Mutating a minibinder against HypA

An arginine projects from a helix of the hydrogenase maturation factor HypA from Sutterellaceae, its long, positively charged side chain standing among small hydrophobic and acidic neighbours. That helix and an adjacent strand form the site for an 89-residue minibinder. All structures and binding effects described here come from computation, not from measurement.

Target sequence: MHEVSLAEGVIDVVERAAEGAHATAVSEVRVAVGELSNVEIEALAFAFESVKKGTVANDAKLVIDRPEGRAWCMTCQKDVPYHRFGDACPICGGYQVVVSGGRDMRVVDIKATTPEDSDKADS

Starting binder: ERRIEFLEIVYDEERDVNYVVYRVGNRLQAMVIGSSEERALAGRRPSKYFYVSLGEDGEVEYYNDVEELSEEELRELIETARELIRRYR

The two are predicted to dock like this:
């Protein structure tokens, strides 16, 4: 259910943007799913395959980027790589860390065929 | 093929819409999308939406009006979109 709702949101954004660009087809949808997000990648991909049917993205492939988790270490006073909740700072070994990145999911971009593209052979 | 880059998607719970800031080429654009709940109701379209295309200076270049949208509602949506676009100038 969580991943289905996420896939529905992705397709909604894709359809609106494609409409605004007068696209006839979307061939690729790129999403970023942070390393520390609670999103199951395989479930998201499975949901996307179902939700895309009957839309301008009917034949689109989903490309998933995995931005690295990051945290602010209060001891080191810098952002550090952070791969799993509960990990220590990789520099000092302390636990005074606050996640600073890699928790979110978002749509990055799409590749779409527009009327201008349909009038030309691919070069 | 043409790349459409999404910069931010913001859900407005009060109005139950999403604001989307995106780039087509070097142009920033914003639009309003009805809630995903309405889409989950099997093909029901949002009753209110519009396109806003703003240039880098924040001026509105184009919009598609919705006949049921009041002047106040339209103004609020445009100002919200304008504020969001300013973050990405």
């Amino acid at each position: 259910m969580h991943e289905v709702s996420l896939a529905e949101g992705v397709i909604d954004v894709v359809e609106r943007a494609a409409e605004g660009a007068h696209a006839t087809a979307v061939s690729e949808v790129r999403v970023a799913v942070g390393e520390l997000s609670n999103v199951e990648i395989e479930a998201l991909a499975f949901a996307f395959e179902s939700v895309k049917k009957g839309t301008v993205a009917n034949d689109a492939k989903l490309v998933i980027d995995r931005p690295e988790g990051r945290a602010w270490c209060m001891t080191c006073q810098k952002d550090v790589p952070y791969h799993r909740f509960g990990d220590a700072c990789p520099i000092c070994g302390g636990y005074q860390v606050v996640v600073s990145g890699g928790r979110d999911m978002r749509v990055v971009d799409i590749k779409a065929t527009t009327p201008e593209d349909s009038d030309k052979a691919d070069s | 093929e043409r790349r459409i880059e999404f910069l931010e998607i913001v859900y407005d719970e009060e109005r139950d819409v999403n604001y989307v800031v995106y780039r087509v080429g070097n142009r920033l654009q914003a639009m309003v999308i009805g809630s995903s709940e309405e889409r989950a109701l099997a093909g029901r379209r949002p009753s209110k939406y519009f396109y806003v295309s703003l240039g880098e200076d924040g001026e509105v270049e184009y919009y598609n009006d919705v006949e049921e949208l009041s002047e106040e509602e339209l103004r609020e949506l445009i100002e919200t979109a304008r504020e969001l676009i300013r973050r990405y100038r």

The binder's first strand pairs with the target strand: binder R2, I4 and F6 make backbone hydrogen bonds with target A112, I110 and V108, respectively. Further across the binder's sheet, M31, I33 and Y51 meet the helix around the arginine, target R16. Each mutant is made from, and compared with, the best design so far, called the template. Mutations are always in the binder.

The first mutant, G34N, replaces a glycine in the third strand that has no lasting contact with HypA. It scores level with the template. The asparagine finds no steady partner either, so its amide seems to add nothing.

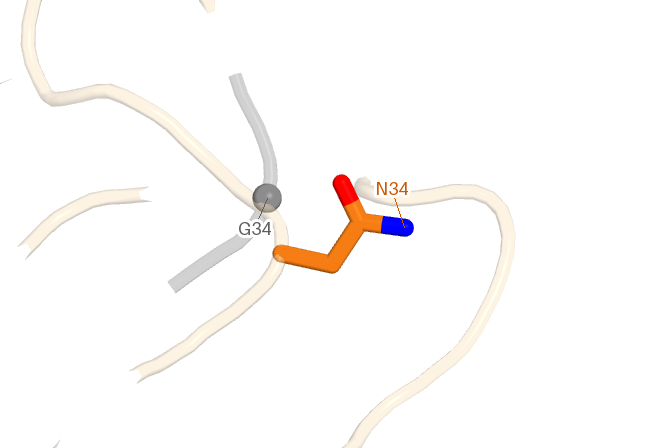
G34N, with the old binder laid onto the new pose and no target residue near enough to draw; close-ups show old side chains in gray, new ones in orange and target residues in blue. Dashes in these pictures mark polar contacts in a single prediction; only those that persist from model to model count as bonds in the text.

G34A puts a methyl group at the same unengaged position. The modelled interface is essentially unchanged. Alanine only grazes target D12, probably burying too little surface to matter, and the glycine stays.

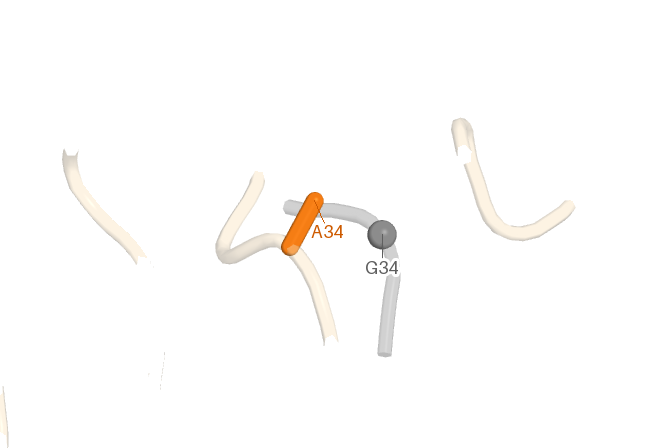
G34A, with no target residue close enough to be drawn.

I4F/I33M changes two isoleucines: binder I4 rests against target A17 and I110, and binder I33 against target V13 and R16. The mutant is predicted to bind better and becomes the template. The phenylalanine keeps the old contacts and backbone pairing while reaching target A21, A112 and T114, and the methionine adds target D12. Small alanines plausibly leave room for a ring between helix and strand, although the gain cannot be assigned to either mutation alone.

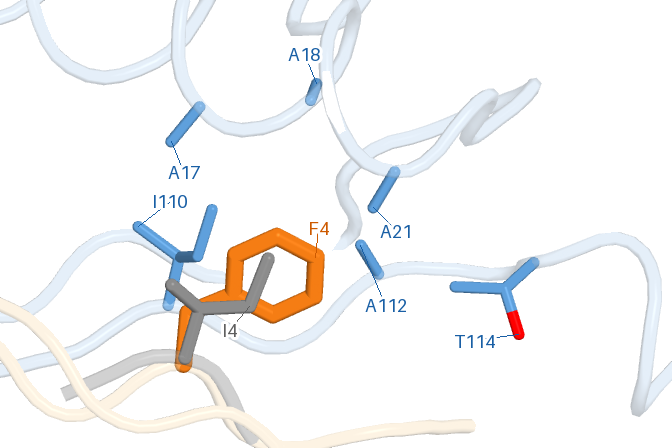
I4F among target A17, A18, A21, I110, A112 and T114.

R3V removes an arginine that lies against target D109 and forms a salt bridge with it. Predicted binding holds steady, and the template keeps R3. Valine still touches the aspartate without pairing charges. The salt bridge may be worth little, or valine's preference for strands may offset its loss.

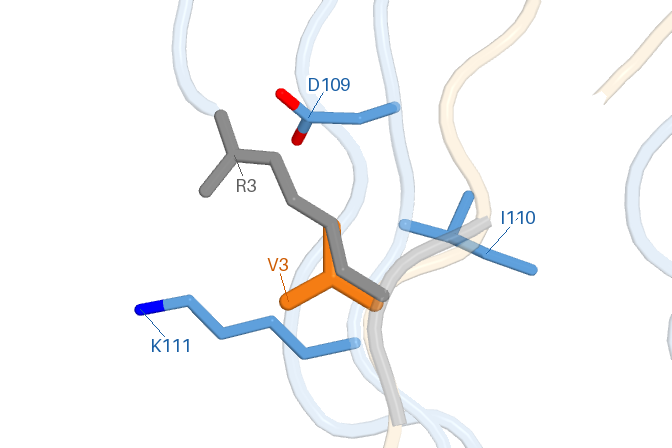
R3V beside target D109, I110 and K111.

G34E introduces a negative charge at the glycine, which in this template just brushes target D12. The mutant scores about the same and is not kept. The glutamate forms no persistent contact, even with target R16. A new contact elsewhere, between binder R2 and target D117, brings no evident benefit.

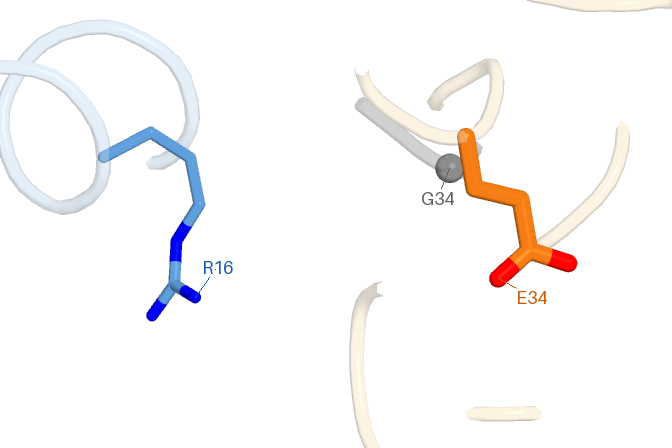
G34E with target R16.

Y49K replaces a loop tyrosine that leans on target R16 and hydrogen-bonds to it. The modelled interface improves, and the mutation is carried forward. The new lysine hardly reaches the arginine, but its neighbour, binder K48, gains a salt bridge with target D12. The benefit may therefore be indirect, with the loop settling into a position that pairs these charges.

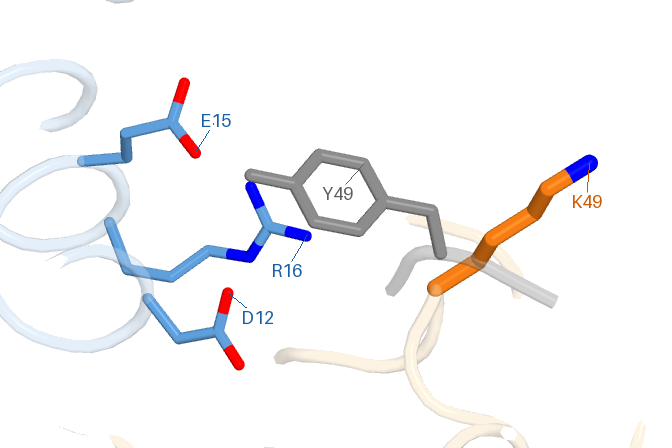
Y49K near target D12, E15 and R16.

F6L/M31F/Y51W alters three strands. Binder F6 contacts target V13, A17 and V107 through I110; binder M31 touches target R16 and A17; and binder Y51 lies on target R16 and E19, hydrogen-bonding to the latter. This mutant scores far below the template. Leucine retains the backbone pairing but packs only against target V107, while the two new rings keep their predecessors' packing partners without the hydrogen bond. Target D12 also switches its salt bridge from binder K48 to R39. Lost packing at position 6 is the likeliest cause, though it is not isolated here.

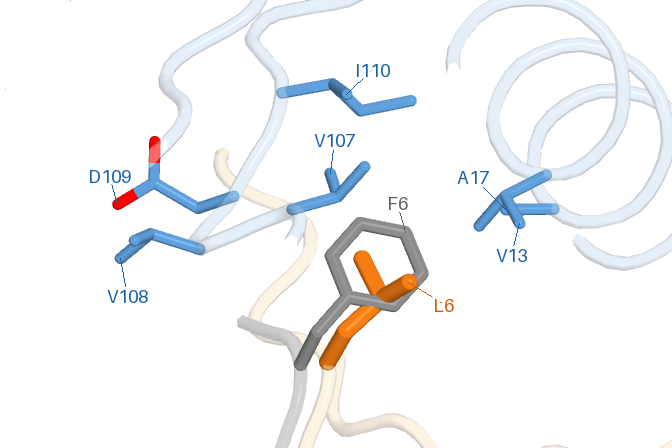
F6L with target V13, A17 and V107 through I110.

In F4I/Y22F/M31F, the ring spanning helix and strand reverts to isoleucine, binder Y22 on target A17 loses its hydroxyl, and the methionine on target R16 and A17 becomes aromatic. The mutant is predicted to bind worse. Isoleucine gives up target A17, A112 and T114, whereas binder F22 stays on target A17 and binder F31 adds target V13. Losses at position 4 seem to outweigh the gains, which include a hydrogen bond from binder Q29 to the backbone of target G20.

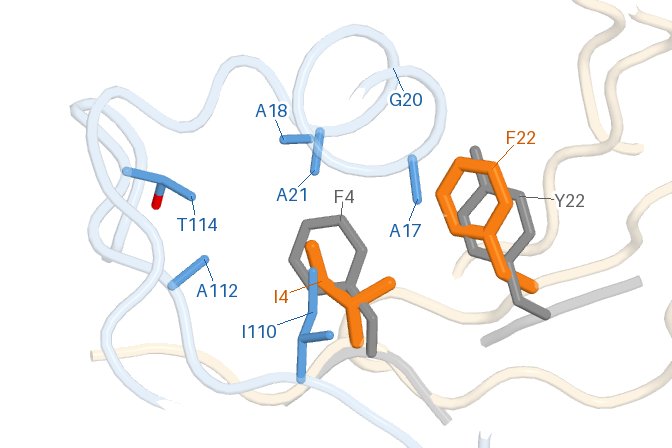
F4I and Y22F with target residues including A17, G20, A21, I110 and A112.

F6L/M31F changes the phenylalanine lying between target V13 and the target strand, together with the methionine beside target R16 and A17. It falls far below the template. No reliable bound arrangement emerges from the modelling, so there are no contacts to interpret. The result does show that this pair is unfavourable even without Y51W.

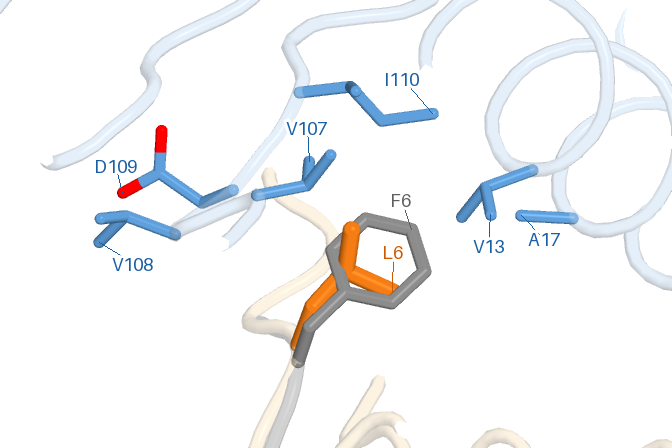
F6L drawn with target V13, A17 and V107 through I110.

E1R/R3Y/F4I rewrites the start of the binder, where E1 hydrogen-bonds to target S27, R3 pairs with target D109, and F4 reaches from target A17 to T114. The modelled interface deteriorates sharply. The new arginine makes only glancing contacts, tyrosine lies against target K111, and isoleucine holds just target A17 and I110. The salt bridges of binder R3 and K48 both disappear. Since R3V was tolerated, losing the bridge at position 3 is unlikely to be the whole explanation.

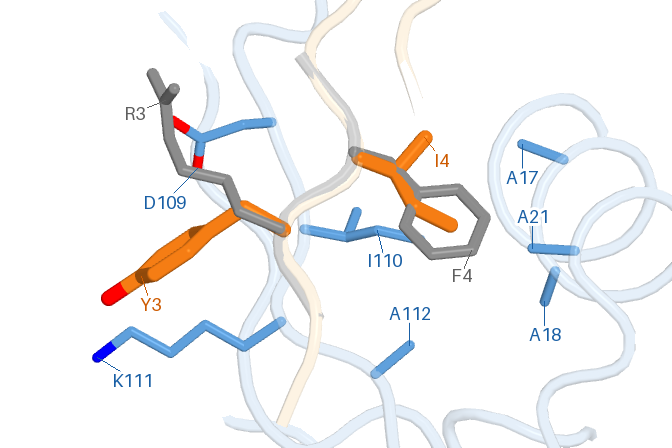
F4I and R3Y with target residues including A17, A21, D109, I110 and K111.

F4I/N18E combines the smaller side chain at the helix–strand junction with an acid at a second-strand position that has no steady target contact. Predicted binding is much worse. Isoleucine now packs only against target I110, and the glutamate sits near the like charge of target D12. Binder M33 also loses target D12 and V13. Poorer filling and charge repulsion could both contribute.

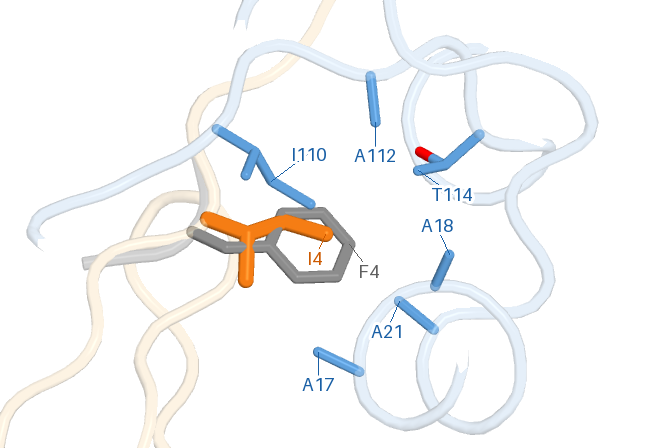
F4I among target A17, A18, A21, I110, A112 and T114.

N18E/M31F/Y51W changes that unengaged asparagine, the methionine on target R16 and A17, and the tyrosine on target R16 and E19. The mutant scores above the template and takes its place. Binder F31 adds target V13, W51 covers target R16 and E19 without the tyrosine's hydrogen bond, and E18 merely skims target V13. Elsewhere, binder V20 meets target V13, and binder Y22 hydrogen-bonds to the backbone of target A17.

Broad rings plausibly suit the helix's small hydrophobic residues and the long stem of its arginine, but no single mutation can take the credit. All three appeared earlier in lower-scoring mutants that also replaced binder F4 or F6, which shows why a mutation should not be dismissed on the result of a combination.

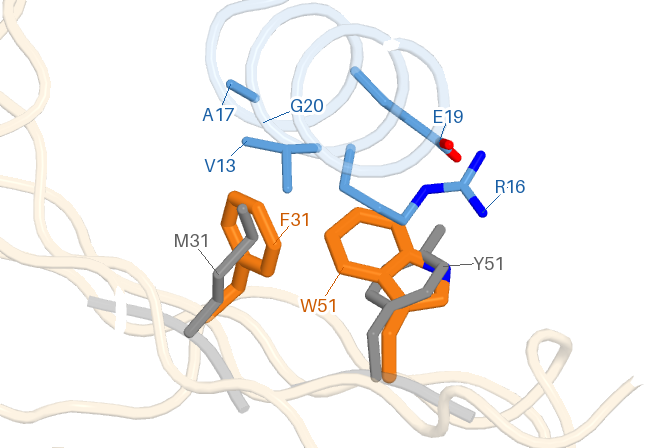
M31F and Y51W against target V13, R16, A17, E19 and G20.

F6L/Y22F removes the ring between target V13 and the target strand, along with the hydroxyl now bonded to the backbone of target A17. The modelled interface deteriorates greatly. Leucine packs against only target V13 and V107, and binder F22 touches target A17 without the hydrogen bond. Binder F4 also loses target A17 and T114, suggesting that the disturbance spreads to neighbouring positions.

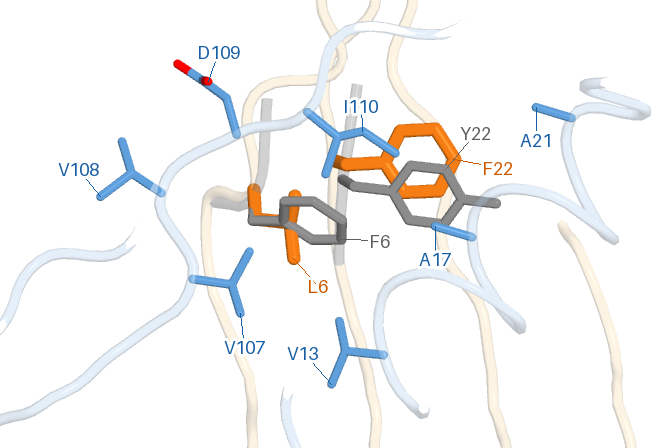
F6L and Y22F with target V13, A17, A21 and V107 through I110.

F4H exchanges one ring for another at the position contacting target A17, A21, I110, A112 and T114. The mutant is predicted to bind far worse. Histidine keeps the backbone pairing and touches target I110 and A112, but loses the helix, while binder V20 and F31 come away from target V13. This single mutation suggests that an aromatic ring is not sufficient: the site seems to need phenylalanine's size and nonpolar surface.

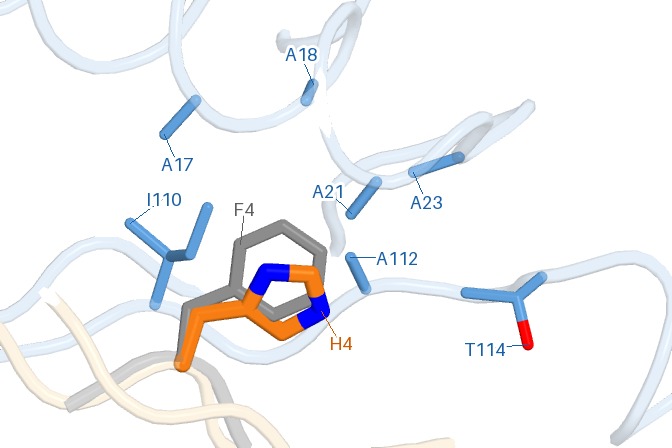
F4H with target residues including A17, A21, I110, A112 and T114.

F6L on its own replaces the ring that touches target V13, A17 and V107 through I110. It scores far below the template. Leucine keeps target V107 and V108 and the backbone pairing, but the binder shifts, and its V20, Y22 and F31 each lose an interaction with the helix. The phenylalanine probably seats the whole sheet against the helix, and its removal could account for the earlier F6L results.

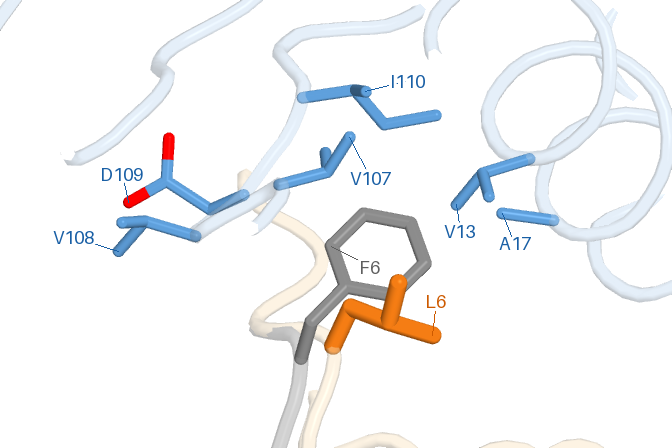
F6L alongside target V13, A17 and V107 through I110.

V24M lengthens a second-strand valine that only just reaches target A21. Predicted binding drops steeply. Methionine packs against that alanine, and binder R2 gains a backbone hydrogen bond to target D117, so the contacts do not explain the result. One possibility is that a short, branched residue supports the binder's own sheet better.

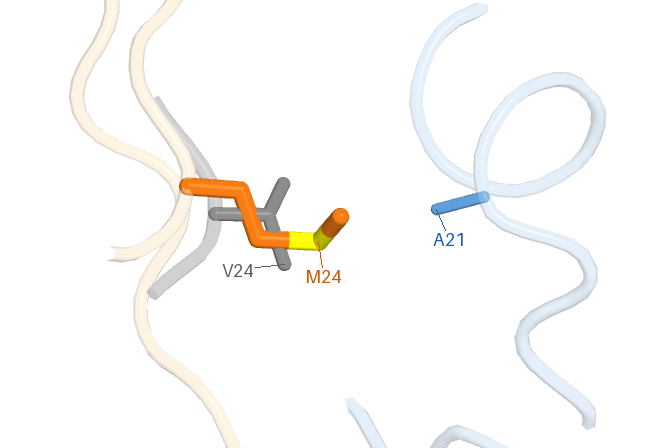
V24M beside target A21.

F6L/Y63E pairs the replacement of the ring bridging helix and strand with a change to a fifth-strand tyrosine that makes no lasting target contact. The modelled interface is much poorer. Leucine packs against only target A17 and V107, and the glutamate remains unengaged. The binder shifts, bringing its R3 near the like charge of target K111 and its E18 into a salt bridge with target R16. F6L could explain the decline, leaving the effect of Y63E unknown.

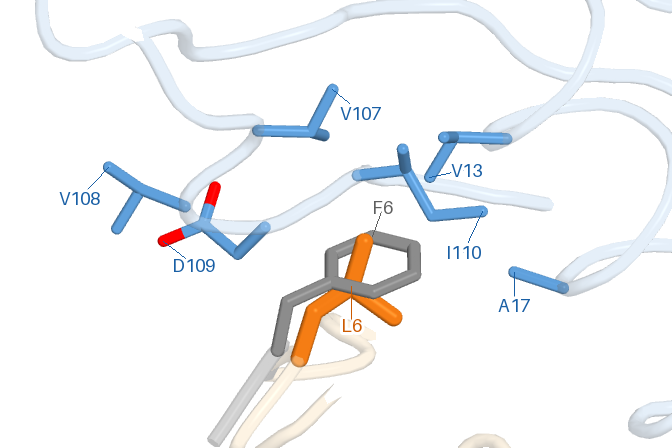
F6L near target V13, A17 and V107 through I110.

F4I/F6L makes both first-strand phenylalanines aliphatic; each of them touches target A17 and I110 in the template. The mutant lands far below it. Isoleucine loses target A112 and T114, and leucine contacts only the strand, at target V107 through D109. Both keep their backbone hydrogen bonds, so strand pairing apparently cannot make up for reduced side-chain packing.

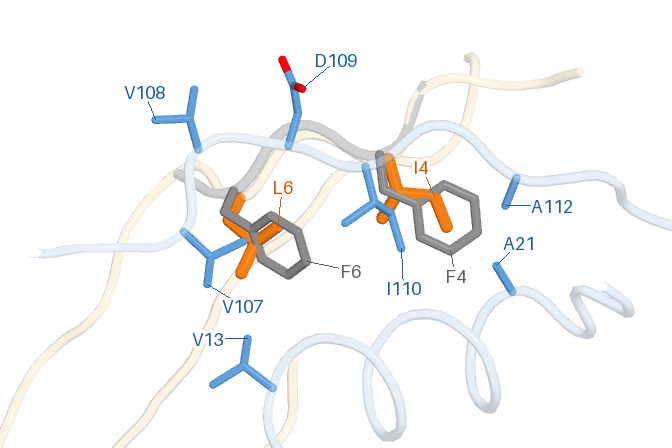
F4I and F6L with target V13, A21, V107 through I110, and A112.

F4I/F6L/Y22F changes the same two rings and the tyrosine bonded to the backbone of target A17. It is predicted to bind much worse than the template. Binder F22 lies against target A17 and G20, but neither first-strand replacement reaches that alanine, and binder V20 and F31 lose target V13. A looser fit against the helix is again the likely reason.

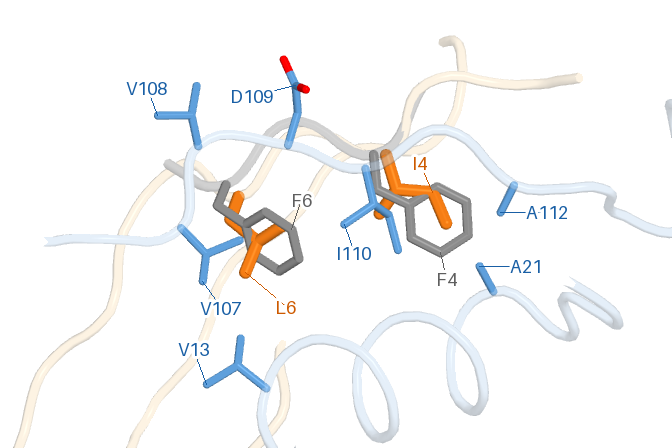
F4I and F6L among target V13, A21, V107 through I110, and A112.

The best design overall is I4F/N18E/M31F/I33M/Y49K/Y51W. It scores far above the starting binder, and its interface is predicted with confidence.

Final binder: ERRFEFLEIVYDEERDVEYVVYRVGNRLQAFVMGSSEERALAGRRPSKKFWVSLGEDGEVEYYNDVEELSEEELRELIETARELIRRYR

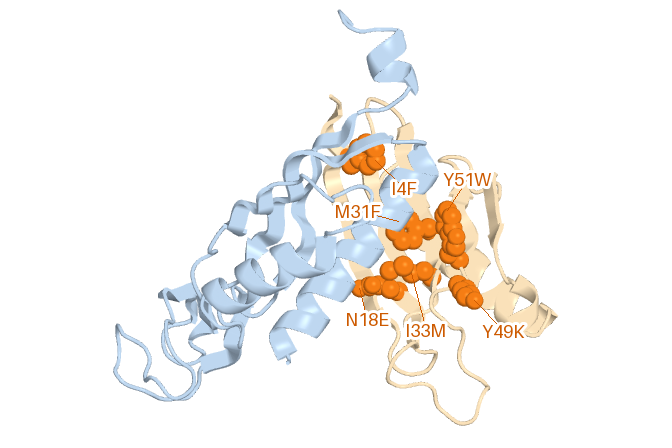
The final complex, with the target in pale blue, the binder in pale orange and side chains that differ from the start as orange spheres.

The predictions favour a binder that pairs its first strand with target V108, I110 and A112 and places phenylalanines at positions 4 and 6, where they reach both strand and helix. Against the helix they favour a broad, mostly nonpolar face of binder V20, Y22, F31, M33 and W51, although these residues' separate contributions are unresolved. Lysine is preferred to tyrosine at binder position 49, perhaps because it lets binder K48 pair with target D12.

Binder position 3 tolerates valine, and position 34 tolerates asparagine, alanine or glutamate, all without predicted gain. The changes to avoid are leucine at position 6, histidine at position 4 and methionine at position 24, each of which is enough to worsen predicted binding greatly. Isoleucine at position 4 is probably best avoided too, since every combination that restores it scores below its template.